# Fitting a nanobody to a FeoA-like domain

An exposed β-strand poses a double problem for a binder: its backbone needs hydrogen-bond partners, while the oily side chains around it need cover. This site on a ferrous iron transporter FeoA-like domain-containing protein from Erysipelotrichaceae combined such a strand with helical leucines and a polar rim.

Target sequence: MPLTLADVGKAYTIVRITGKDEVRTHLRNLGFVENGIVSIVSSINGNLIVEVKDCRMAMNESLARRIMV

Starting nanobody: QVQLVESGGGSVQAGGSLRLSCAASGNTSSIFTMGWFRQGPGKEREGVASILRADGYPYYTDSVKGRFTISQDNAKNTIYLQMNSLKPEDTAMYFCAGSRLIVLSADMEEDYDYWGRGTQVTVSS

In silico complex, binder last:
């Protein structure tokens, strides 16, 4: 499922990042990789704060939908 | 605290170019993203461009993609906005912003903690 449907505060395993573009490569360089662990710290009005490898990042729903868990 | 100071605004005819600068001072080690927002007459403030401090990865809104280029000089704690092919629609107060988060887009104003006073850009037809 897209990360936008995931529960806040739960850890999920990344299955894939959708698309075959520079954005996918960028997300992988930030730590969003297959079999990596991601959690949602907060999700308010389409503004997600997520955590990967102990780093917190802010993203919109458009980008978060590309992360399949 | 962090202080952001914009410069480089002014008036230019349509098709012209301007380069904005934003110098950050104070406790800048806490800043992971810097960017530019703008507010035109009678409009809400909107994102323009942002840049990740660690690797220089840029984000742009669709309205400026291909015309504007964001860049940084981390040794000077400064970001730049090169604005080419300016249109009257680009007329706005341009604000520099900084975030304590890694912000993965140009348009998430609520995730920015530090704001400059703005510099006016006016594009005449």
């Amino acid at each position: 499922m897209p990360l936008t449907l995931a529960d806040v505060g739960k850890a999920y395993t990344i299955v894939r990042i959708t698309g075959k573009d520079e954005v996918r490569t960028h997300l992988r360089n930030l730590g969003f990789v297959e079999n990596g662990i991601v959690s949602i710290v907060s999700s308010i009005n389409g503004n997600l704060i997520v955590e990967v490898k102990d780093c917190r990042m802010a993203m919109n729903e458009s980008l978060a939908r590309r992360i399949m868990v | 605290q962090v202080q952001l100071v914009e410069s480089g605004g002014g008036s230019v005819q349509a098709g012209g170019s301007l380069r904005l600068s934003c110098a950050a001072s104070g406790n800048t080690s806490s800043i992971f993203t810097m960017g530019w927002f703008r507010q035109g007459p009678g409009k809400e403030r909107e994102g323009v461009a942002s840049i990740l401090r660690a690797d220089g990865y840029p984000y742009y809104t669709d309205s400026v993609k291909g015309r504007f280029t964001i860049s940084q000089d981390n040794a000077k704690n400064t970001i730049y906005l090169q604005m080419n092919s300016l249109k009257p629609e680009d007329t706005a107060m341009y604000f520099c912003a900084g975030s304590r988060l890694i912000v993965l887009s140009a348009d998430m104003e609520e995730d920015y903690d530090y704001w400059g006073r703005g510099t006016q850009v006016t594009v005449s037809s």

Structures and binding outcomes alike were estimated by computation, and none was measured. Numbering is sequential along each chain and follows no antibody scheme.

Initially, the nanobody's CDR3 loop lay along the target strand around Ala58, while CDR2 met the target helix at His26. Every swap below was in the nanobody, and each variant was compared with the reference, the best design up to that point.

## 1. Tyr57 to Ser and Ile102 to Leu

Together, these swaps were predicted to weaken binding greatly. Tyr57 in CDR2 had rested against target His26, while Ile102 in CDR3 had touched target Met57 and hydrogen-bonded, backbone to backbone, with Ala58. The variant could not be placed reliably, and the effects of the swaps could not be separated.

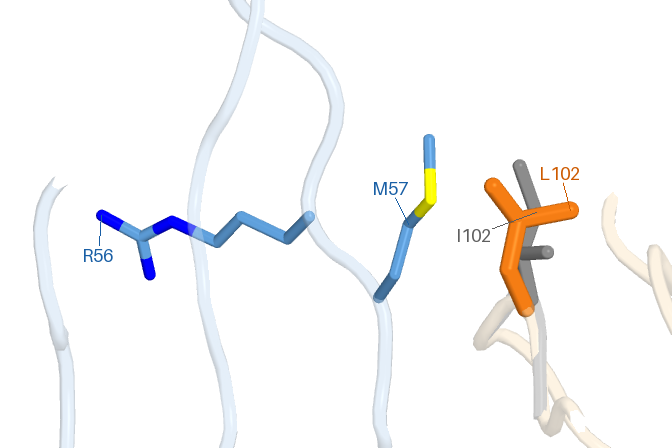
Ile102 to Leu, laid onto the reference pose near target Arg56 and Met57, with the old side chain gray, the new one orange and target residues blue. Only one of the repeated predictions is pictured each time, with dashes for its possible hydrogen bonds; the text follows the consensus of the predictions, so the two can differ.

## 2. Met108 to Ile

Predicted binding was reduced. In CDR3, methionine had stretched across target Ala58, Met59 and Asn60, whereas isoleucine touched Asn47 and Asn60. Binder Glu110 also lost Asn47, though binder Asp55 gained a hydrogen bond to His26. The shorter, branched side chain probably covered the strand less well.

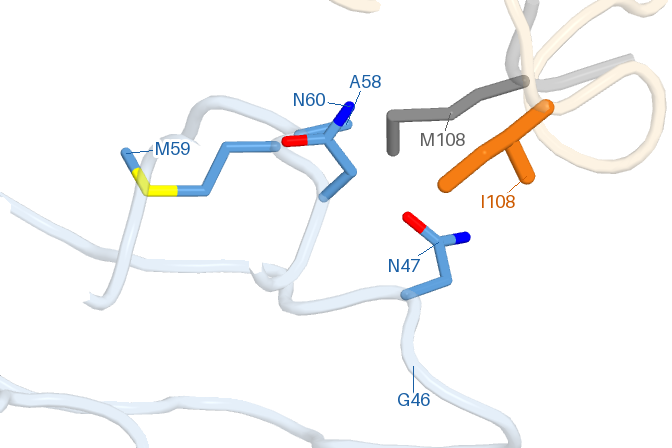
Met108 to Ile beside target Asn47, Ala58, Met59 and Asn60.

## 3. Tyr57 to Asp

This variant was predicted to bind far worse. Aspartate kept contact with target His26 and added a hydrogen bond to it, but binder Glu110 let go of target Asn47. A negative charge near target Glu22 may have cost more than the new bond repaid.

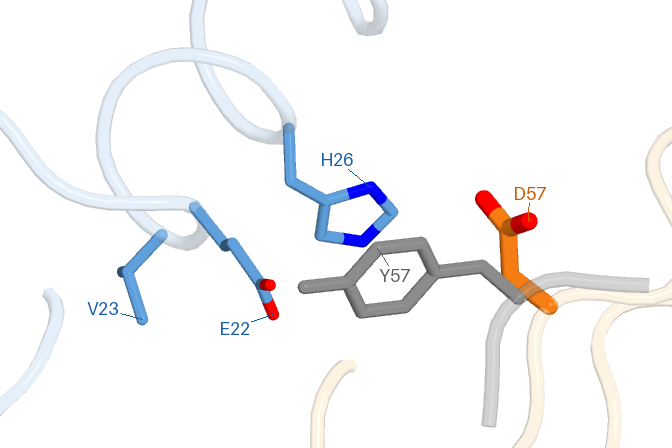
Tyr57 to Asp near target Glu22, Val23 and His26.

## 4. Leu104 to Ile

Predicted affinity fell. Both isomers sat against the target's hydrophobic Leu30, Met57, Met59 and Leu63 and formed a backbone hydrogen bond with Ala58. With those CDR3 contacts intact, the loss may have come from shape, since isoleucine branches closer to the backbone.

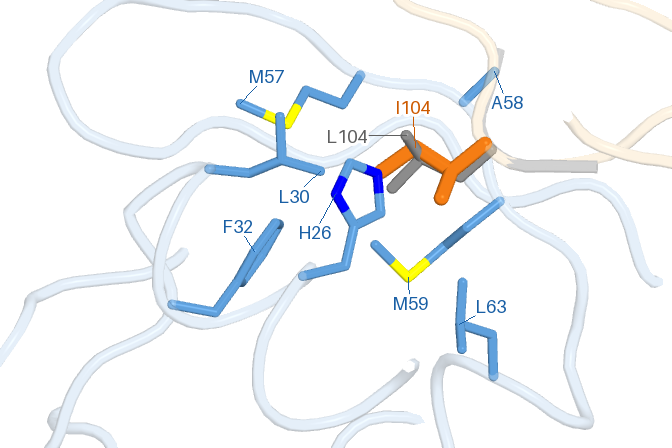
Leu104 to Ile among target Leu30, Met57, Met59 and Leu63.

## 5. Ile102 to Glu

The swap was predicted to diminish binding. Glutamate preserved both the contact with target Met57 and the backbone bond to Ala58. It did, however, put a charge beside a nonpolar side chain, where shedding water was probably costly.

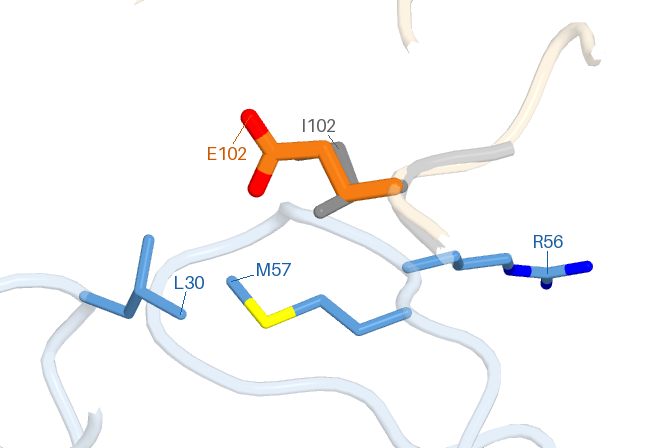
Ile102 to Glu near target Leu30, Arg56 and Met57.

## 6. Tyr59 to Ser and Leu101 to Met

Predicted binding was improved, and this variant became the reference. Serine in CDR2 gave up the tyrosine's hydrogen bond to target His26, but binder Asp55 formed one. In CDR3, Leu101 had touched only target Ile49, while the longer, flexible methionine also reached Arg56, Met57 and Ala58.

Binder Ser105 gained hydrogen bonds to target Asn60, including its backbone, and binder Glu110 lost its bond to Asn47. Broader coverage of the strand was a plausible cause, although neither swap was tested alone.

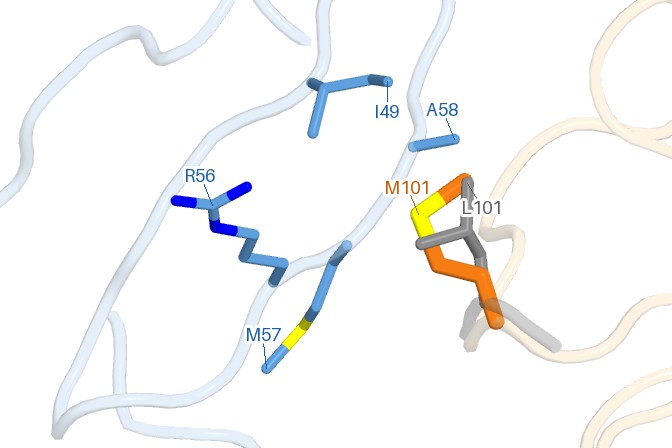
Leu101 to Met against target Ile49, Arg56, Met57 and Ala58.

## 7. Leu52 to Lys and Leu104 to Asp

Predicted affinity fell sharply, and no dependable binding pose emerged. Leu52 in CDR2 had only grazed target His26, whereas Leu104 had occupied the target's hydrophobic patch. Burying a carboxylate there was the likelier problem, but the lysine could also have contributed.

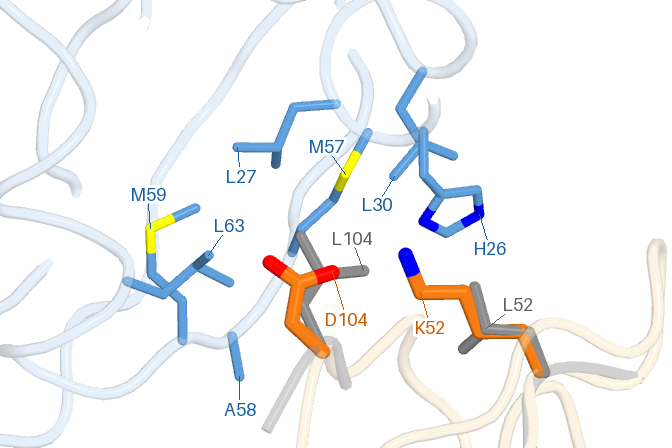
Leu104 to Asp and Leu52 to Lys, laid onto the reference pose near target His26, Leu30, Met57 and Met59.

## 8. Ile102 to Val and Ser105 to Leu

This pair was predicted to bind much worse. Valine retained the isoleucine's contacts, but leucine, lacking a hydroxyl, traded the serine's bonds with target Asn60 for contact with Leu63. Binder Asp107 lost its bond to Asn60 too, and binder Met101 and Leu104 came away from target Met57. Either swap could have loosened CDR3.

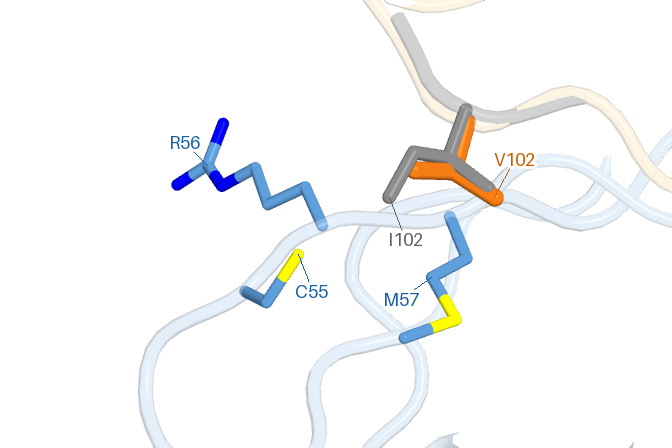
Ile102 to Val beside target Cys55, Arg56 and Met57.

## 9. Val103 to Tyr

The change was predicted to weaken binding substantially. Tyrosine touched target Ala58 as valine had, but binder Asp111 lost its hydrogen bond to Asn47 and its contact with Ala58. The bulky ring may have displaced that part of CDR3.

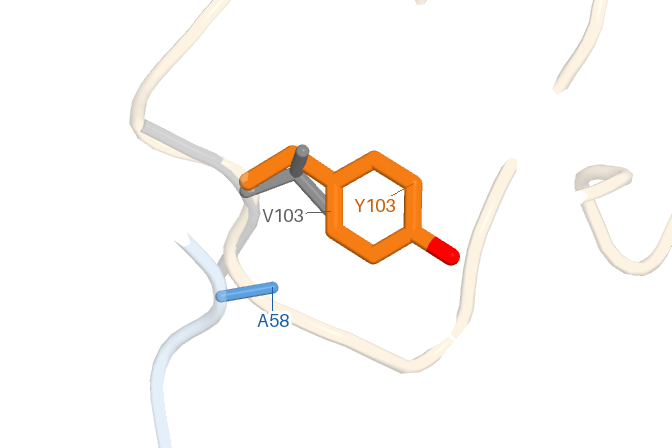
Val103 to Tyr next to target Ala58.

## 10. Tyr57 to Phe

This swap was predicted to boost binding and was carried forward into the new reference. Tyrosine had touched only target His26, while phenylalanine also met Glu22 and Val23, and binder Leu52 settled against His26. Removing the hydroxyl apparently let the ring lie more closely along the helix.

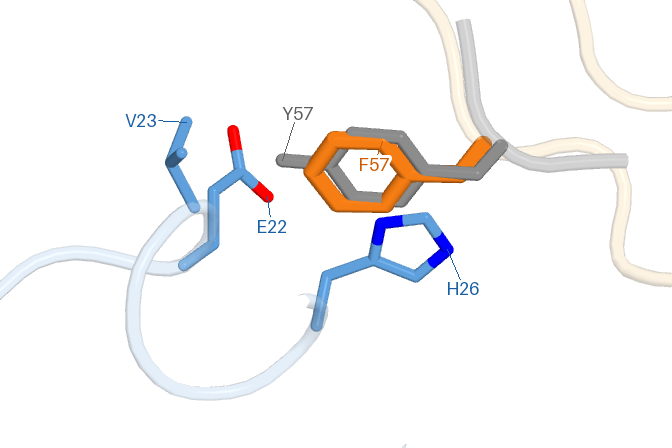
Tyr57 to Phe against target Glu22, Val23 and His26.

## 11. Ile102 to Leu

Predicted binding was greatly reduced. Isoleucine had held target Met57 and the Ala58 backbone, but with leucine the pose became uncertain. This swap alone could therefore have accounted for variant 1. Isoleucine's branching favors an extended backbone, which may have helped it pair with the target strand.

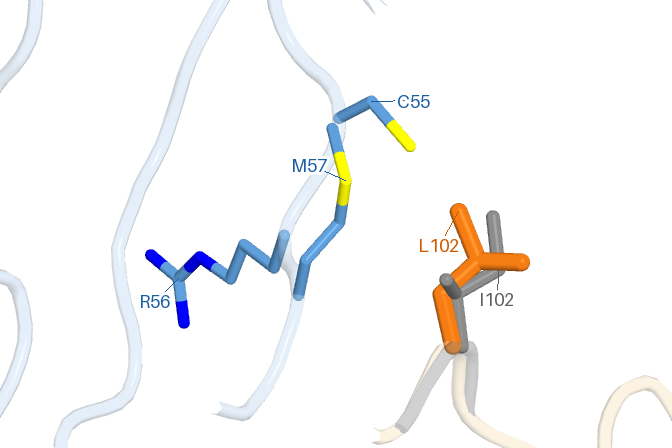
Ile102 to Leu, laid onto the reference pose near target Cys55, Arg56 and Met57.

## 12. Asp107 to Gly

Predicted affinity dropped. The CDR3 aspartate had hydrogen-bonded to target Asn60, while glycine made no lasting contact. Binder Ser105 also lost a bond to Asn60, and binder Met108 slipped off target Met59 and Asn60, suggesting that aspartate had steadied its neighbors.

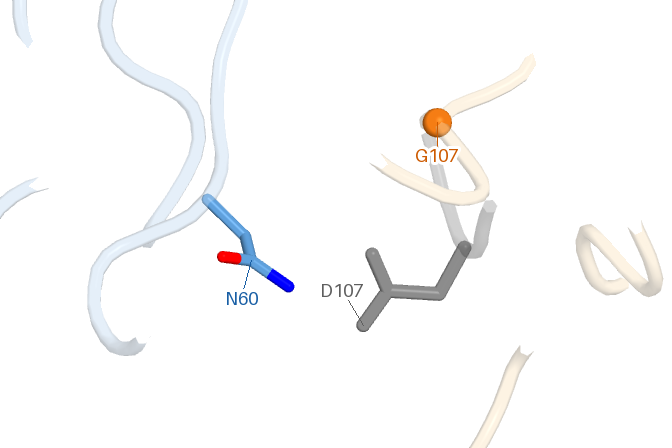
Asp107 to Gly beside target Asn60.

## 13. Phe57 to Asn and Asp111 to Ser

Predicted binding was essentially unchanged, so the reference stayed. Asparagine gave up target Glu22 and Val23 but hydrogen-bonded to His26. Serine lost the aspartate's bond to target Asn47 and only brushed Ala58. The contacts did not readily explain this tolerance, but an aromatic ring at binder position 57 appeared dispensable in this pairing.

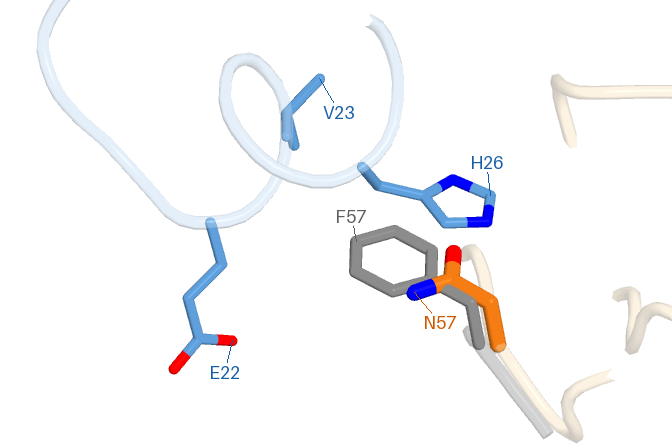
Phe57 to Asn near target Glu22, Val23 and His26.

## 14. Asp55 to Asn and Ser105 to Glu

These swaps were predicted to diminish binding severely, with no trustworthy pose. Asp55 had hydrogen-bonded to target His26, and Ser105 to Asn60. Glutamate may have been too large for the serine's place, though removing the CDR2 charge could also have mattered.

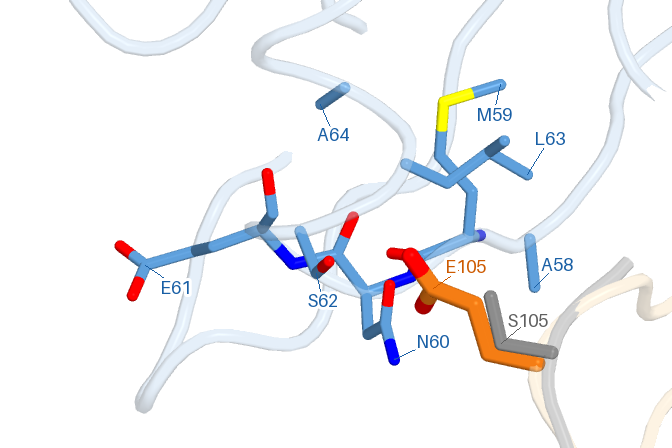
Ser105 to Glu, laid onto the reference pose near target Asn60, Glu61 and Leu63.

## 15. Leu104 to Tyr and Met108 to Leu

The variant was predicted to bind far worse, and its position on the target was unresolved. Leu104 had filled the hydrophobic patch, and Met108 had spanned target Asn47, Ala58, Met59 and Asn60. Tyrosine may have overfilled the patch, or leucine lacked methionine's reach, or both.

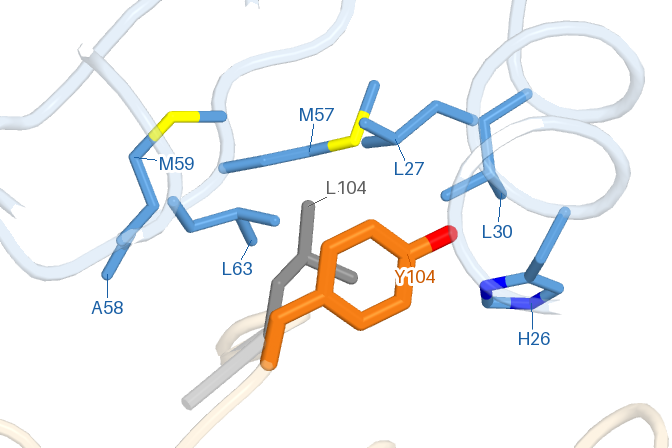
Leu104 to Tyr, laid onto the reference pose among target Leu30, Met57, Met59 and Leu63.

## 16. Phe57 to Asp and Asp111 to Arg

This combination was predicted to weaken binding. Aspartate hydrogen-bonded to target His26 but lost Glu22 and Val23. Arginine still bonded to target Asn47 and touched Ala58, and it reached Ile49 as well. Variant 3 pointed to the aspartate as the likelier liability, leaving arginine's own effect unknown.

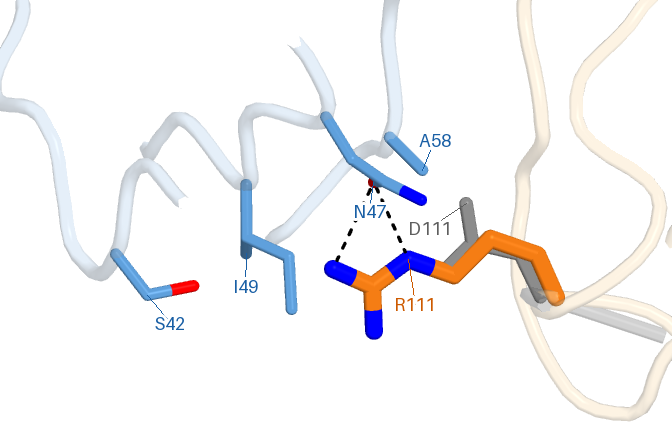
Asp111 to Arg beside target Asn47, Ile49 and Ala58.

## 17. Phe57 to Leu and Ile102 to Lys

Predicted affinity fell steeply. Leucine touched only His26 on the target helix, binder Asp55 lost its bond to that histidine, and binder Leu52 shifted to Leu30. Lysine kept the isoleucine's contacts and added target Cys55, but brought a charge beside Met57. Either swap could have been responsible.

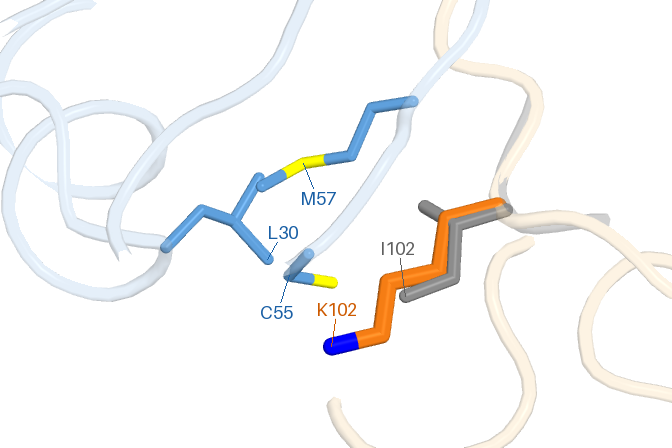
Ile102 to Lys near target Leu30, Cys55 and Met57.

## The resulting design

Variant 10 was the best overall, carrying Tyr57 to Phe, Tyr59 to Ser and Leu101 to Met. It had a confidently modelled interface and was predicted to bind far better than the starting nanobody.

Final nanobody: QVQLVESGGGSVQAGGSLRLSCAASGNTSSIFTMGWFRQGPGKEREGVASILRADGFPSYTDSVKGRFTISQDNAKNTIYLQMNSLKPEDTAMYFCAGSRMIVLSADMEEDYDYWGRGTQVTVSS

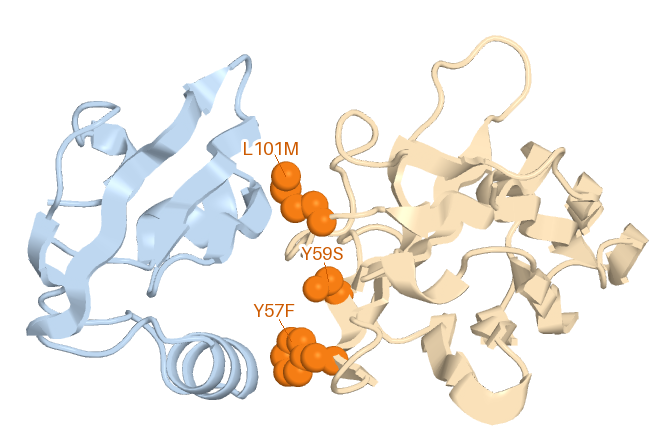
The final complex, with the target pale blue, the nanobody pale orange and the side chains that differ from the start as orange spheres.

## What this target wants from a binder

The predictions favored a CDR3 paired with the target's Ala58 backbone through binder Ile102 and Leu104, with isoleucine against target Met57 and leucine in the patch of Leu30, Met57, Met59 and Leu63. Around this core, they favored compact Val103 and flexible Met101 and Met108 covering the strand, with small, polar Ser105 and Asp107 bonding to target Asn60. In CDR2, phenylalanine at 57 suited the target helix, with Asp55 bonding to His26, although asparagine at 57 was tolerated alongside Ser111.

The predictions disfavored charge in the hydrophobic core, aspartate at binder position 57, a bulky ring at 103 and glycine at 107. Even exchanging leucine and isoleucine at 102 or 104 lowered predicted affinity, so those positions appeared to need a particular shape as well as a nonpolar side chain.